# Nanobody side chains at a transposase interface

Target, a transposase: MSKRHILKEVNAKSMCGMEIVVEQIFENIFEKNLASSEIQQNWLPLSKIVISDKVINLDQDNSFAHPRTGKVFKVLNS

Starting nanobody, numbered sequentially along the chain: QVQLVESGGGLVQAGDSLRLSCAASGRTASDYDIAWFRQAPGKEREFVAAIDAIYDLRYYADSVRGRFTISKDNAKNTVNLRMNSLKSEDTAIYYCAAARPTNDDDFLRPEKMDYWGQGTQVTVSS

Backbone model:
């Protein structure tokens, strides 16, 4: 039985082009495929990242403030 | 004082991988922002990658995104740069540098670094 949530490394980029690696929370969604009766596993990114065991919520545009510098980073599409 | 010694440079072909290591004195890998910079002939020293001391976040210049990986080993007090998919444009002297952490990202700028290694040459032939 796989875990319901995992952390996956994703890239985030600032306005000046600086890229950092953060961990985003993904939710494991199991859906039954009615045509085949097979269960499909989908990973859904949540609007939450983790830095040093601290959960940080992403804004609607997938952005957050860097906890050290206050600069805004946007999580890149996975 | 902080001492930094780079190793792992060499001559490789385009597309190859190479792993650089920065051996640091004392507790420098855990207590300092550590960054790799590089300088190609005729160019200014430019930022490559860093690990910050406060959050252990990994930072990359756009030119190396997806190809280079920075990591550290606190037990060995080393910081490593794994360079994949090397290009001729990656040819440079690579320097390890350290700075005391502040509330900004000054470690991305070579003029703000407090300590420098002597550098290791990486040459990528096409």
């Amino acid at each position: 039985m796989s875990k319901r949530h995992i952390l996956k490394e994703v890239n985030a980029k600032s306005m000046c082009g600086m890229e950092i690696v953060v961990e985003q929370i993904f939710e494991n969604i199991f859906e039954k495929n009615l045509a085949s009766s097979e269960i499909q596993q989908n990973w859904l990114p949540l609007s939450k990242i983790v830095i040093s065991d601290k959960v940080i919520n992403l804004d609607q545009d997938n952005s957050f403030a860097h906890p050290r510098t206050g600069k805004v980073f946007k999580v890149l599409n996975s | 004082q902080v001492q930094l010694v780079e190793s792992g440079g060499g001559l490789v072909q385009a597309g190859d991988s190479l792993r650089l290591s920065c051996a640091a004195s004392g507790r420098t890998a855990s207590d300092y922002d550590i960054a790799w910079f590089r300088q190609a002939p005729g160019k200014e020293r430019e930022f490559v990658a860093a690990i910050d001391a406060i959050y252990d976040l990994r930072y990359y210049a756009d030119s190396v995104r997806g190809r280079f990986t920075i990591s550290k080993d606190n037990a060995k007090n080393t910081v490593n740069l794994r360079m994949n998919s090397l290009k001729s444009e990656d040819t440079a002297i690579y320097y390890c540098a350290a700075a005391r952490p502040t509330n900004d990202d000054d470690f991305l700028r070579p003029e703000k670094m407090d300590y420098w290694g002597q550098g290791t040459q990486v040459t990528v032939s096409s």

All structures here are computed, so every effect on binding is a prediction rather than a measurement.

## CDR2 and the surface around target H66

The first design swaps binder L to N at position 57 and D to Q at position 104. L57 lies against target I51 and H66, and D104 makes a backbone hydrogen bond with target R68. For this binder, the pair is predicted to help binding, and it becomes the running best. N57 meets target I20 and hydrogen-bonds to H66, while Q104 keeps the backbone bond. The amide at 57 may suit the polar histidine, though neither swap is tested alone.

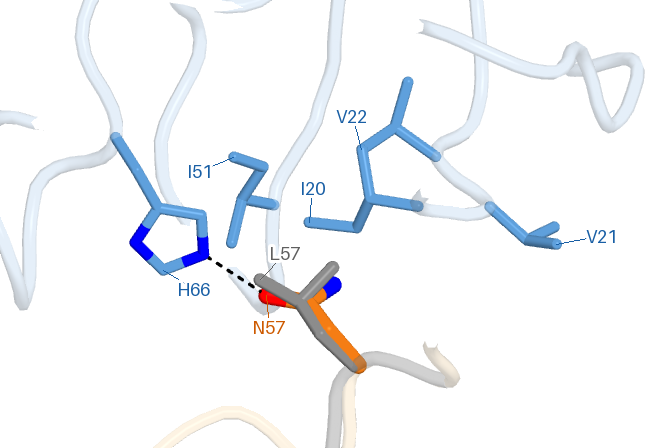
L to N at position 57, with the old side chain gray, the new one orange, and target I20, V21, V22, I51 and H66 blue. The close-ups each come from a single predicted structure, whose polar contacts are dashed; the discussion ignores those that don't recur across predictions.

The next design swaps Y to H at position 55, where the tyrosine spreads across target I51, S52, K54, H66, P67 and R68. Against the running best, predicted binding is far worse, and the swap is dropped. No reliable bound arrangement emerges. The smaller, more polar ring probably cannot cover the same surface.

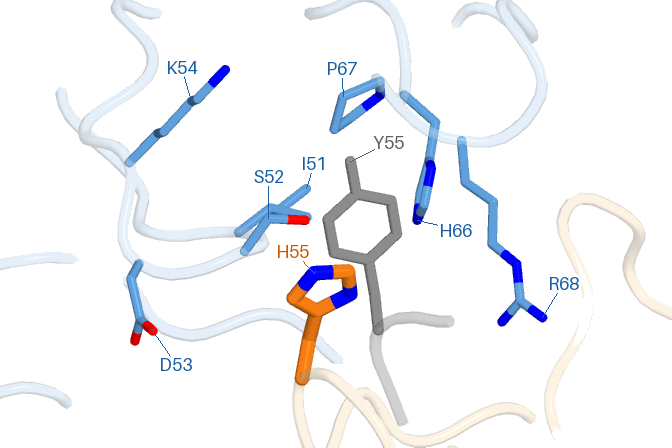
Y to H at position 55, near target I51, H66, P67 and R68.

Three swaps come together: A to I at position 53, Y to N at position 59 and P to E at position 101. Binder A53 and P101 only graze target R68, whereas Y59 rests on target M18 and I20 and hydrogen-bonds to H66. The predicted outcome for target engagement is a large loss, and none is kept. The binder's placement becomes uncertain. Losing the tyrosine's packing and hydrogen bond is a plausible cause, but the other swaps may contribute.

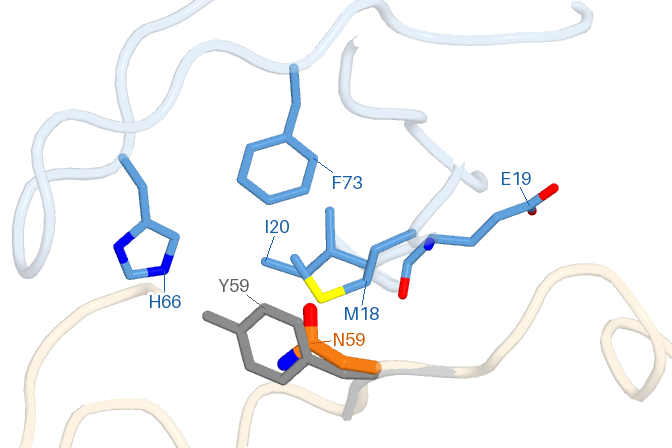
Y to N at position 59, overlaid on the earlier pose near target M18, I20 and H66.

Another design swaps I to T at position 54 and Y to L at position 55. Both old residues contact target R68, with Y55 also covering the patch around target I51 and P67. With these swaps, the binder is expected to grip far worse, so the running best stands. There is no dependable model of the complex. Leucine may be a poor substitute for a broad, flat ring, although its effect cannot be separated from that of T54.

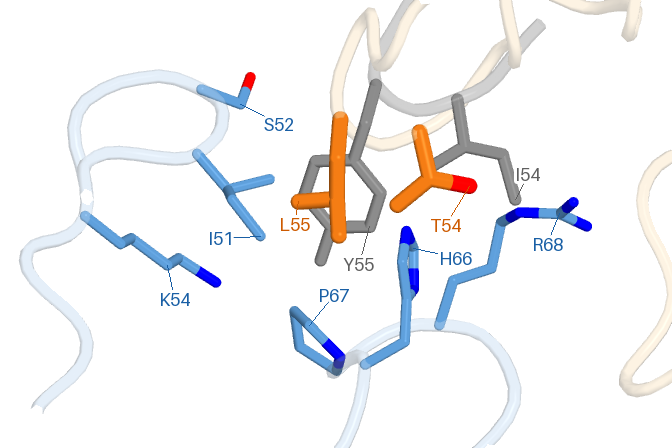
I to T at position 54 and Y to L at position 55, near target I51, P67 and R68.

## CDR2 and CDR3 around target M18 and I20

Swaps of N to L at position 57 and L to F at position 108 are paired. N57 touches target I20 and hydrogen-bonds to H66, and L108 sits against target M18. Once both are introduced, the modeled interaction weakens greatly, and the pair is discarded. L57 returns to target I51 and H66 without the hydrogen bond, binder Y55 loses contact with H66, and F108 stays on M18. The changes around H66 may account for the loss.

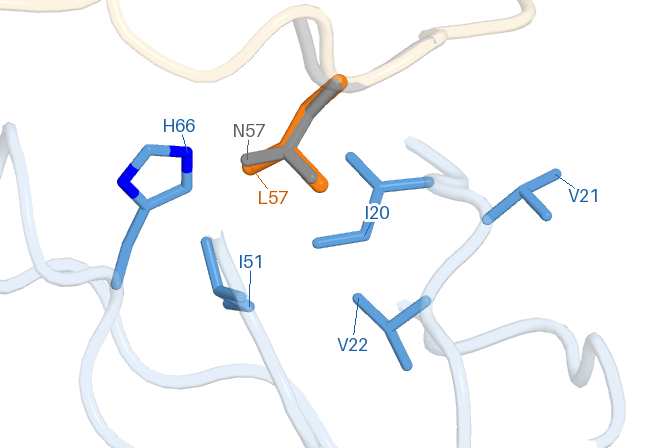
N to L at position 57, near target I20, I51 and H66.

The swap of L to F at position 108, against target M18, is next made alone. For this binder, it is predicted to help binding and is carried forward. F108 keeps the M18 contact and binder framework residue F47 joins it, suggesting that aromatic rings suit the flexible, nonpolar methionine. The comparison also points to leucine at 57 as the source of the preceding loss.

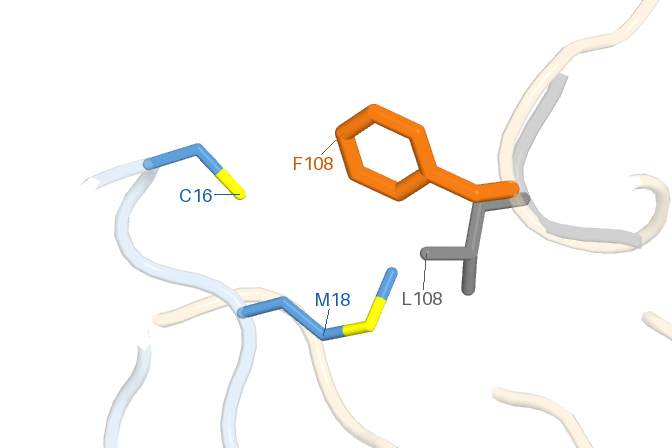
L to F at position 108, near target C16 and M18.

## The rim and the loops around target R68

This design swaps T to D at position 28, D to K at position 56 and N to T at position 103. T28 and D56 make no consistent target contact, and N103 only brushes target R68 and T69. Relative to the running best, computed binding is better, and all three are kept. The new residues stay just as peripheral, but binder N57 gains a hydrogen bond to the backbone of target V21. An indirect effect is possible, as their own contacts do not explain the gain.

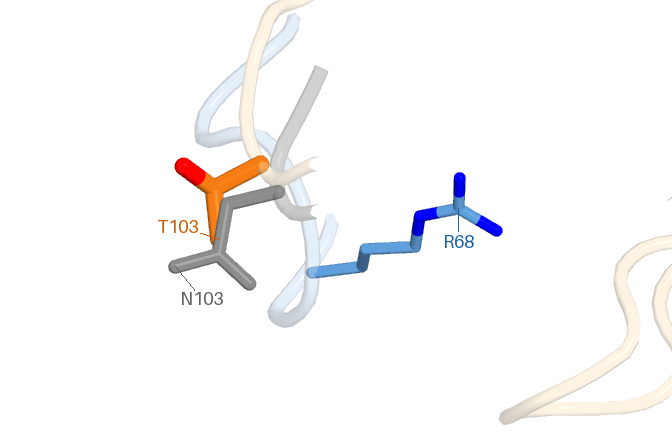
N to T at position 103, near target R68.

Next come D to K at position 33 and Y to F at position 55. D33 forms a salt bridge with target R68, and Y55 covers target I51, H66, P67 and R68. The predicted result for engagement is a large loss, and both are set aside. The binder has no well-defined position on the target. Lysine would replace attraction to R68 with repulsion, though removing the tyrosine hydroxyl could also matter.

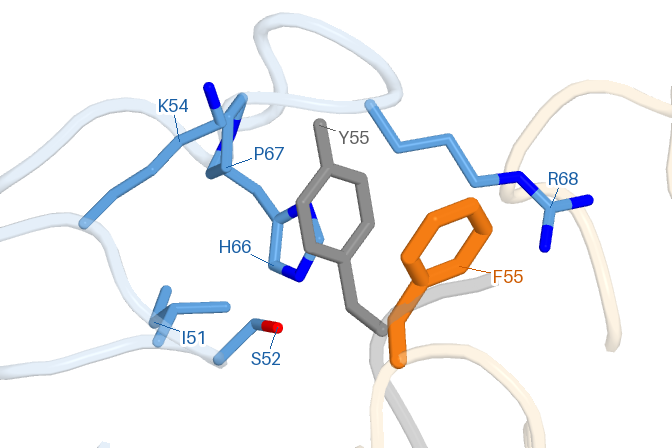
Y to F at position 55, overlaid on the earlier pose near target I51, H66, P67 and R68.

## The target strand from M18 to V21

A further design swaps N to L at position 57 and F to L at position 108. N57 contacts target I20 and hydrogen-bonds to H66 and the V21 backbone, while F108 lies on target M18. With both leucines, the binder is predicted to hold the target far less well, and neither is retained. L57 rests on target I51 and H66, L108 stays on M18, and binder Y55 again loses H66. The missing hydrogen bonds and aromatic ring probably both contribute.

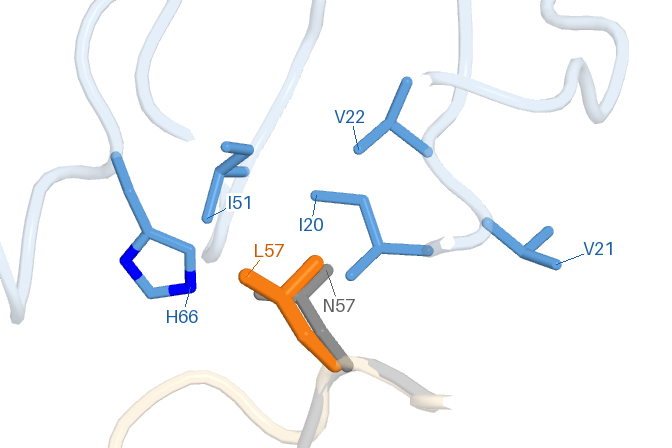
N to L at position 57, near target I20, V21, I51 and H66.

The swap of R to W at position 58 replaces a residue that forms a salt bridge with target E9 and a backbone-to-backbone hydrogen bond with V21. Once it is introduced, the computed interaction weakens, so arginine stays. W58 keeps the backbone bond and leans on target E9 and V21. This packing apparently does not make up for the lost charge pair.

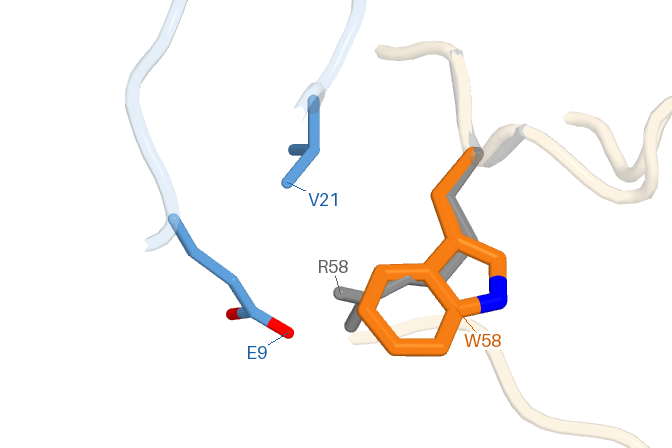
R to W at position 58, near target E9 and V21.

The following design swaps F to N at position 108, where the ring contacts target M18. For this binder, the swap is predicted to hinder binding severely and is rejected. N108 scarcely reaches M18, binder N57 loses its bond to target V21, and binder F107 leaves target R68. A short polar amide likely offers the methionine too little nonpolar surface.

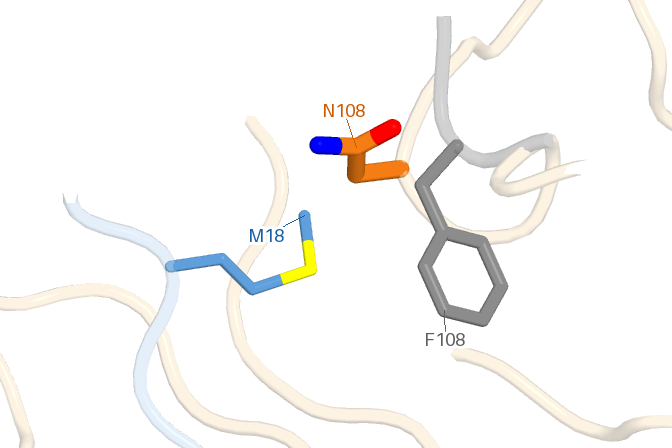
F to N at position 108, near target M18.

## CDR2 and CDR3 along target H66 to F73

One design combines N to S at position 57, F to R at position 107 and F to L at position 108. N57 engages target I20, V21 and H66, F107 lies against target R68 and T69, and F108 covers target M18. Compared with the running best, expected binding is far worse, and the set is dropped. No trustworthy complex results. A positive charge near R68, a shorter reach at 57 and less cover for M18 are all possible causes.

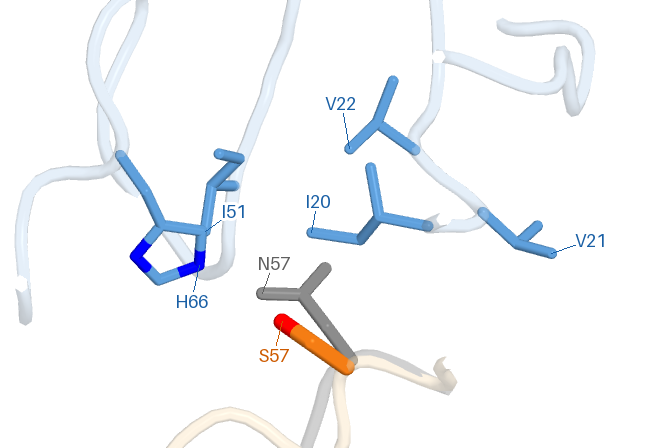
N to S at position 57, overlaid on the earlier pose near target I20, V21 and H66.

Swaps of D to P at position 52 and N to K at position 57 follow. D52 forms a salt bridge with target R68, and N57 hydrogen-bonds to target V21 and H66. The modeled outcome is a large loss of engagement, leaving the running best unchanged. The bound geometry is unresolved. Proline removes the charge and may distort CDR2, while lysine may be too long for the asparagine's site.

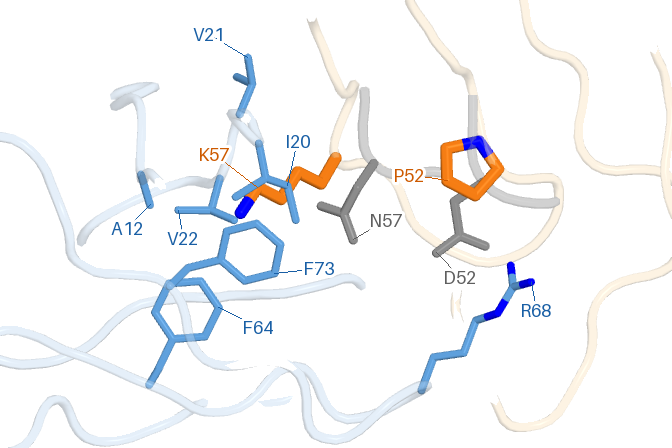
D to P at position 52 and N to K at position 57, overlaid on the earlier pose near target I20, V21 and R68.

The next design swaps T to S at position 103 and F to V at position 107. T103 skims target R68 and T69, and F107 presses against both. With these swaps, the binder is predicted to grip about the same, and they are not adopted. Both new residues touch R68 and T69 only lightly, with V107 also grazing target M18. The ring at 107 therefore seems dispensable in this combination.

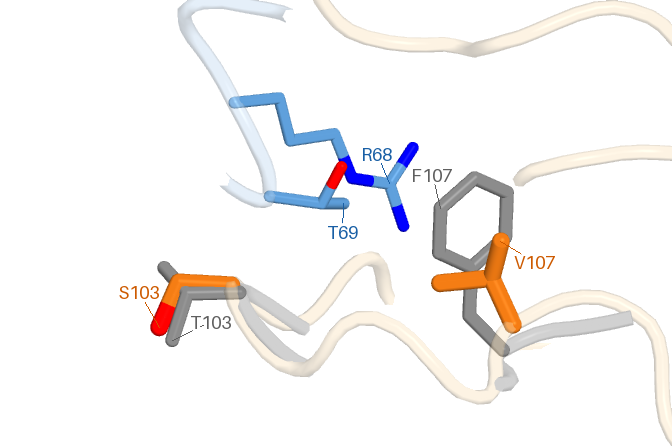
T to S at position 103 and F to V at position 107, near target R68 and T69.

The swap of Y to L at position 59 replaces a side chain that contacts target M18, I20 and F73 and hydrogen-bonds to H66. Once leucine is introduced, the predicted interaction weakens sharply, and tyrosine is retained. The binder cannot be placed reliably. Hydrophobicity alone appears insufficient here, and the site may need the ring, its hydroxyl or both.

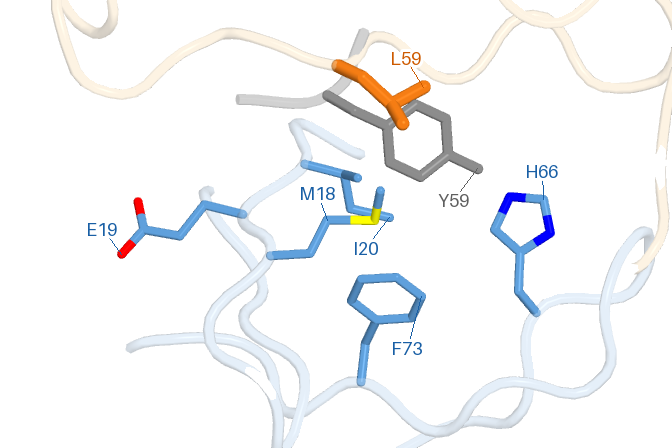
Y to L at position 59, overlaid on the earlier pose near target M18, I20, H66 and F73.

In CDR3, a design swaps T to D at position 103, Q to D at position 104 and D to S at position 105. T103 grazes target R68 and T69, Q104 now only brushes T69, and D105 rests on target K71. For this binder, the set is predicted to be binding-neutral and is not carried forward. D103 and D104 remain marginal, while S105 keeps the K71 contact and adds a backbone hydrogen bond to it. Binder F107 loses its packing with R68. These changes may offset each other or simply matter little.

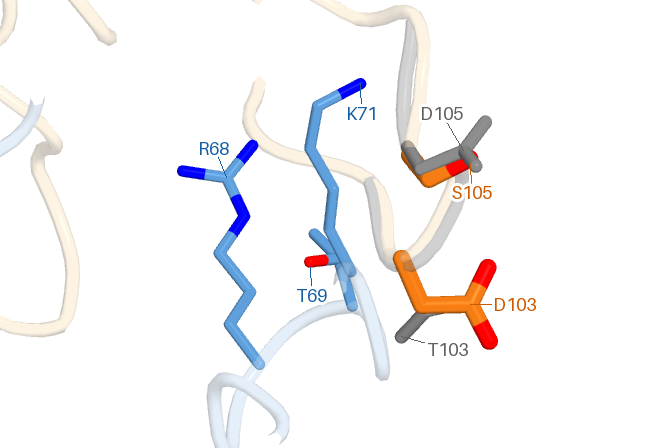
T to D at position 103 and D to S at position 105, near target R68, T69 and K71.

The swap of A to P at position 53 alters a residue in only slight contact with target R68. Against the running best, predicted binding is worse, and alanine stays. P53 has no persistent target contact, so direct interactions explain little. Proline may constrain the loop that presents binder D52 and Y55.

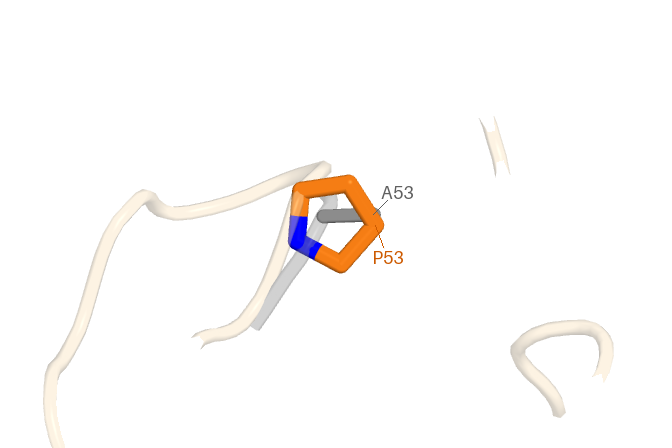
A to P at position 53, with no target residue close enough to be drawn.

## The whole interface

The best design overall: QVQLVESGGGLVQAGDSLRLSCAASGRDASDYDIAWFRQAPGKEREFVAAIDAIYKNRYYADSVRGRFTISKDNAKNTVNLRMNSLKSEDTAIYYCAAARPTTQDDFFRPEKMDYWGQGTQVTVSS

It carries T to D at position 28, D to K at 56, L to N at 57, N to T at 103, D to Q at 104 and L to F at 108. It is predicted to bind far better than the starting nanobody, with moderate confidence in the modeled interface.

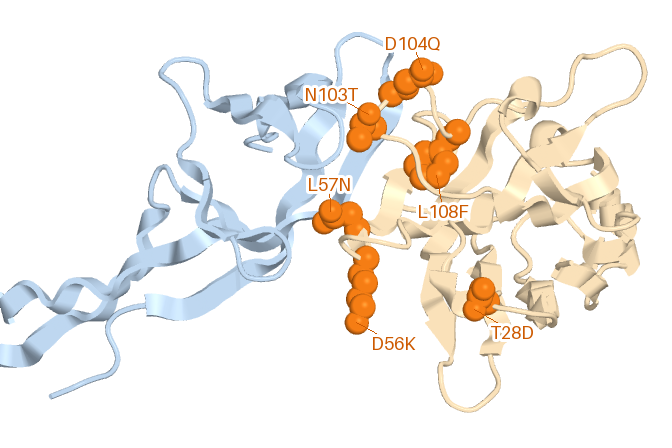
The final complex, with the target pale blue, the binder pale orange and side chains that differ from the start as orange spheres.

The predictions favor a binder centered on CDR2. They prefer tyrosine at 55 over target I51 and H66 to R68, and tyrosine at 59 against target M18, I20, H66 and F73. Between these, asparagine at 57 supplies hydrogen bonds to target H66 and V21, and arginine at 58 pairs with target E9. The backbones of binder R58 and Y60 bond to the target strand at V21 and E19. In CDR3, phenylalanine at 108 is favored over leucine, and strongly over asparagine, as the partner of target M18.

The models also retain binder D33 and D52 around target R68, although these are changed only alongside other swaps. Salt bridges from binder D62 and R65 to target K13 and E19 are present but untested. Binder positions 103 to 105 appear tolerant, as does 107 for valine. The predictions argue against smaller replacements for either tyrosine, leucine at 57, tryptophan at 58, a small polar residue at 108 and proline at 53, and more tentatively against positive charge beside target R68.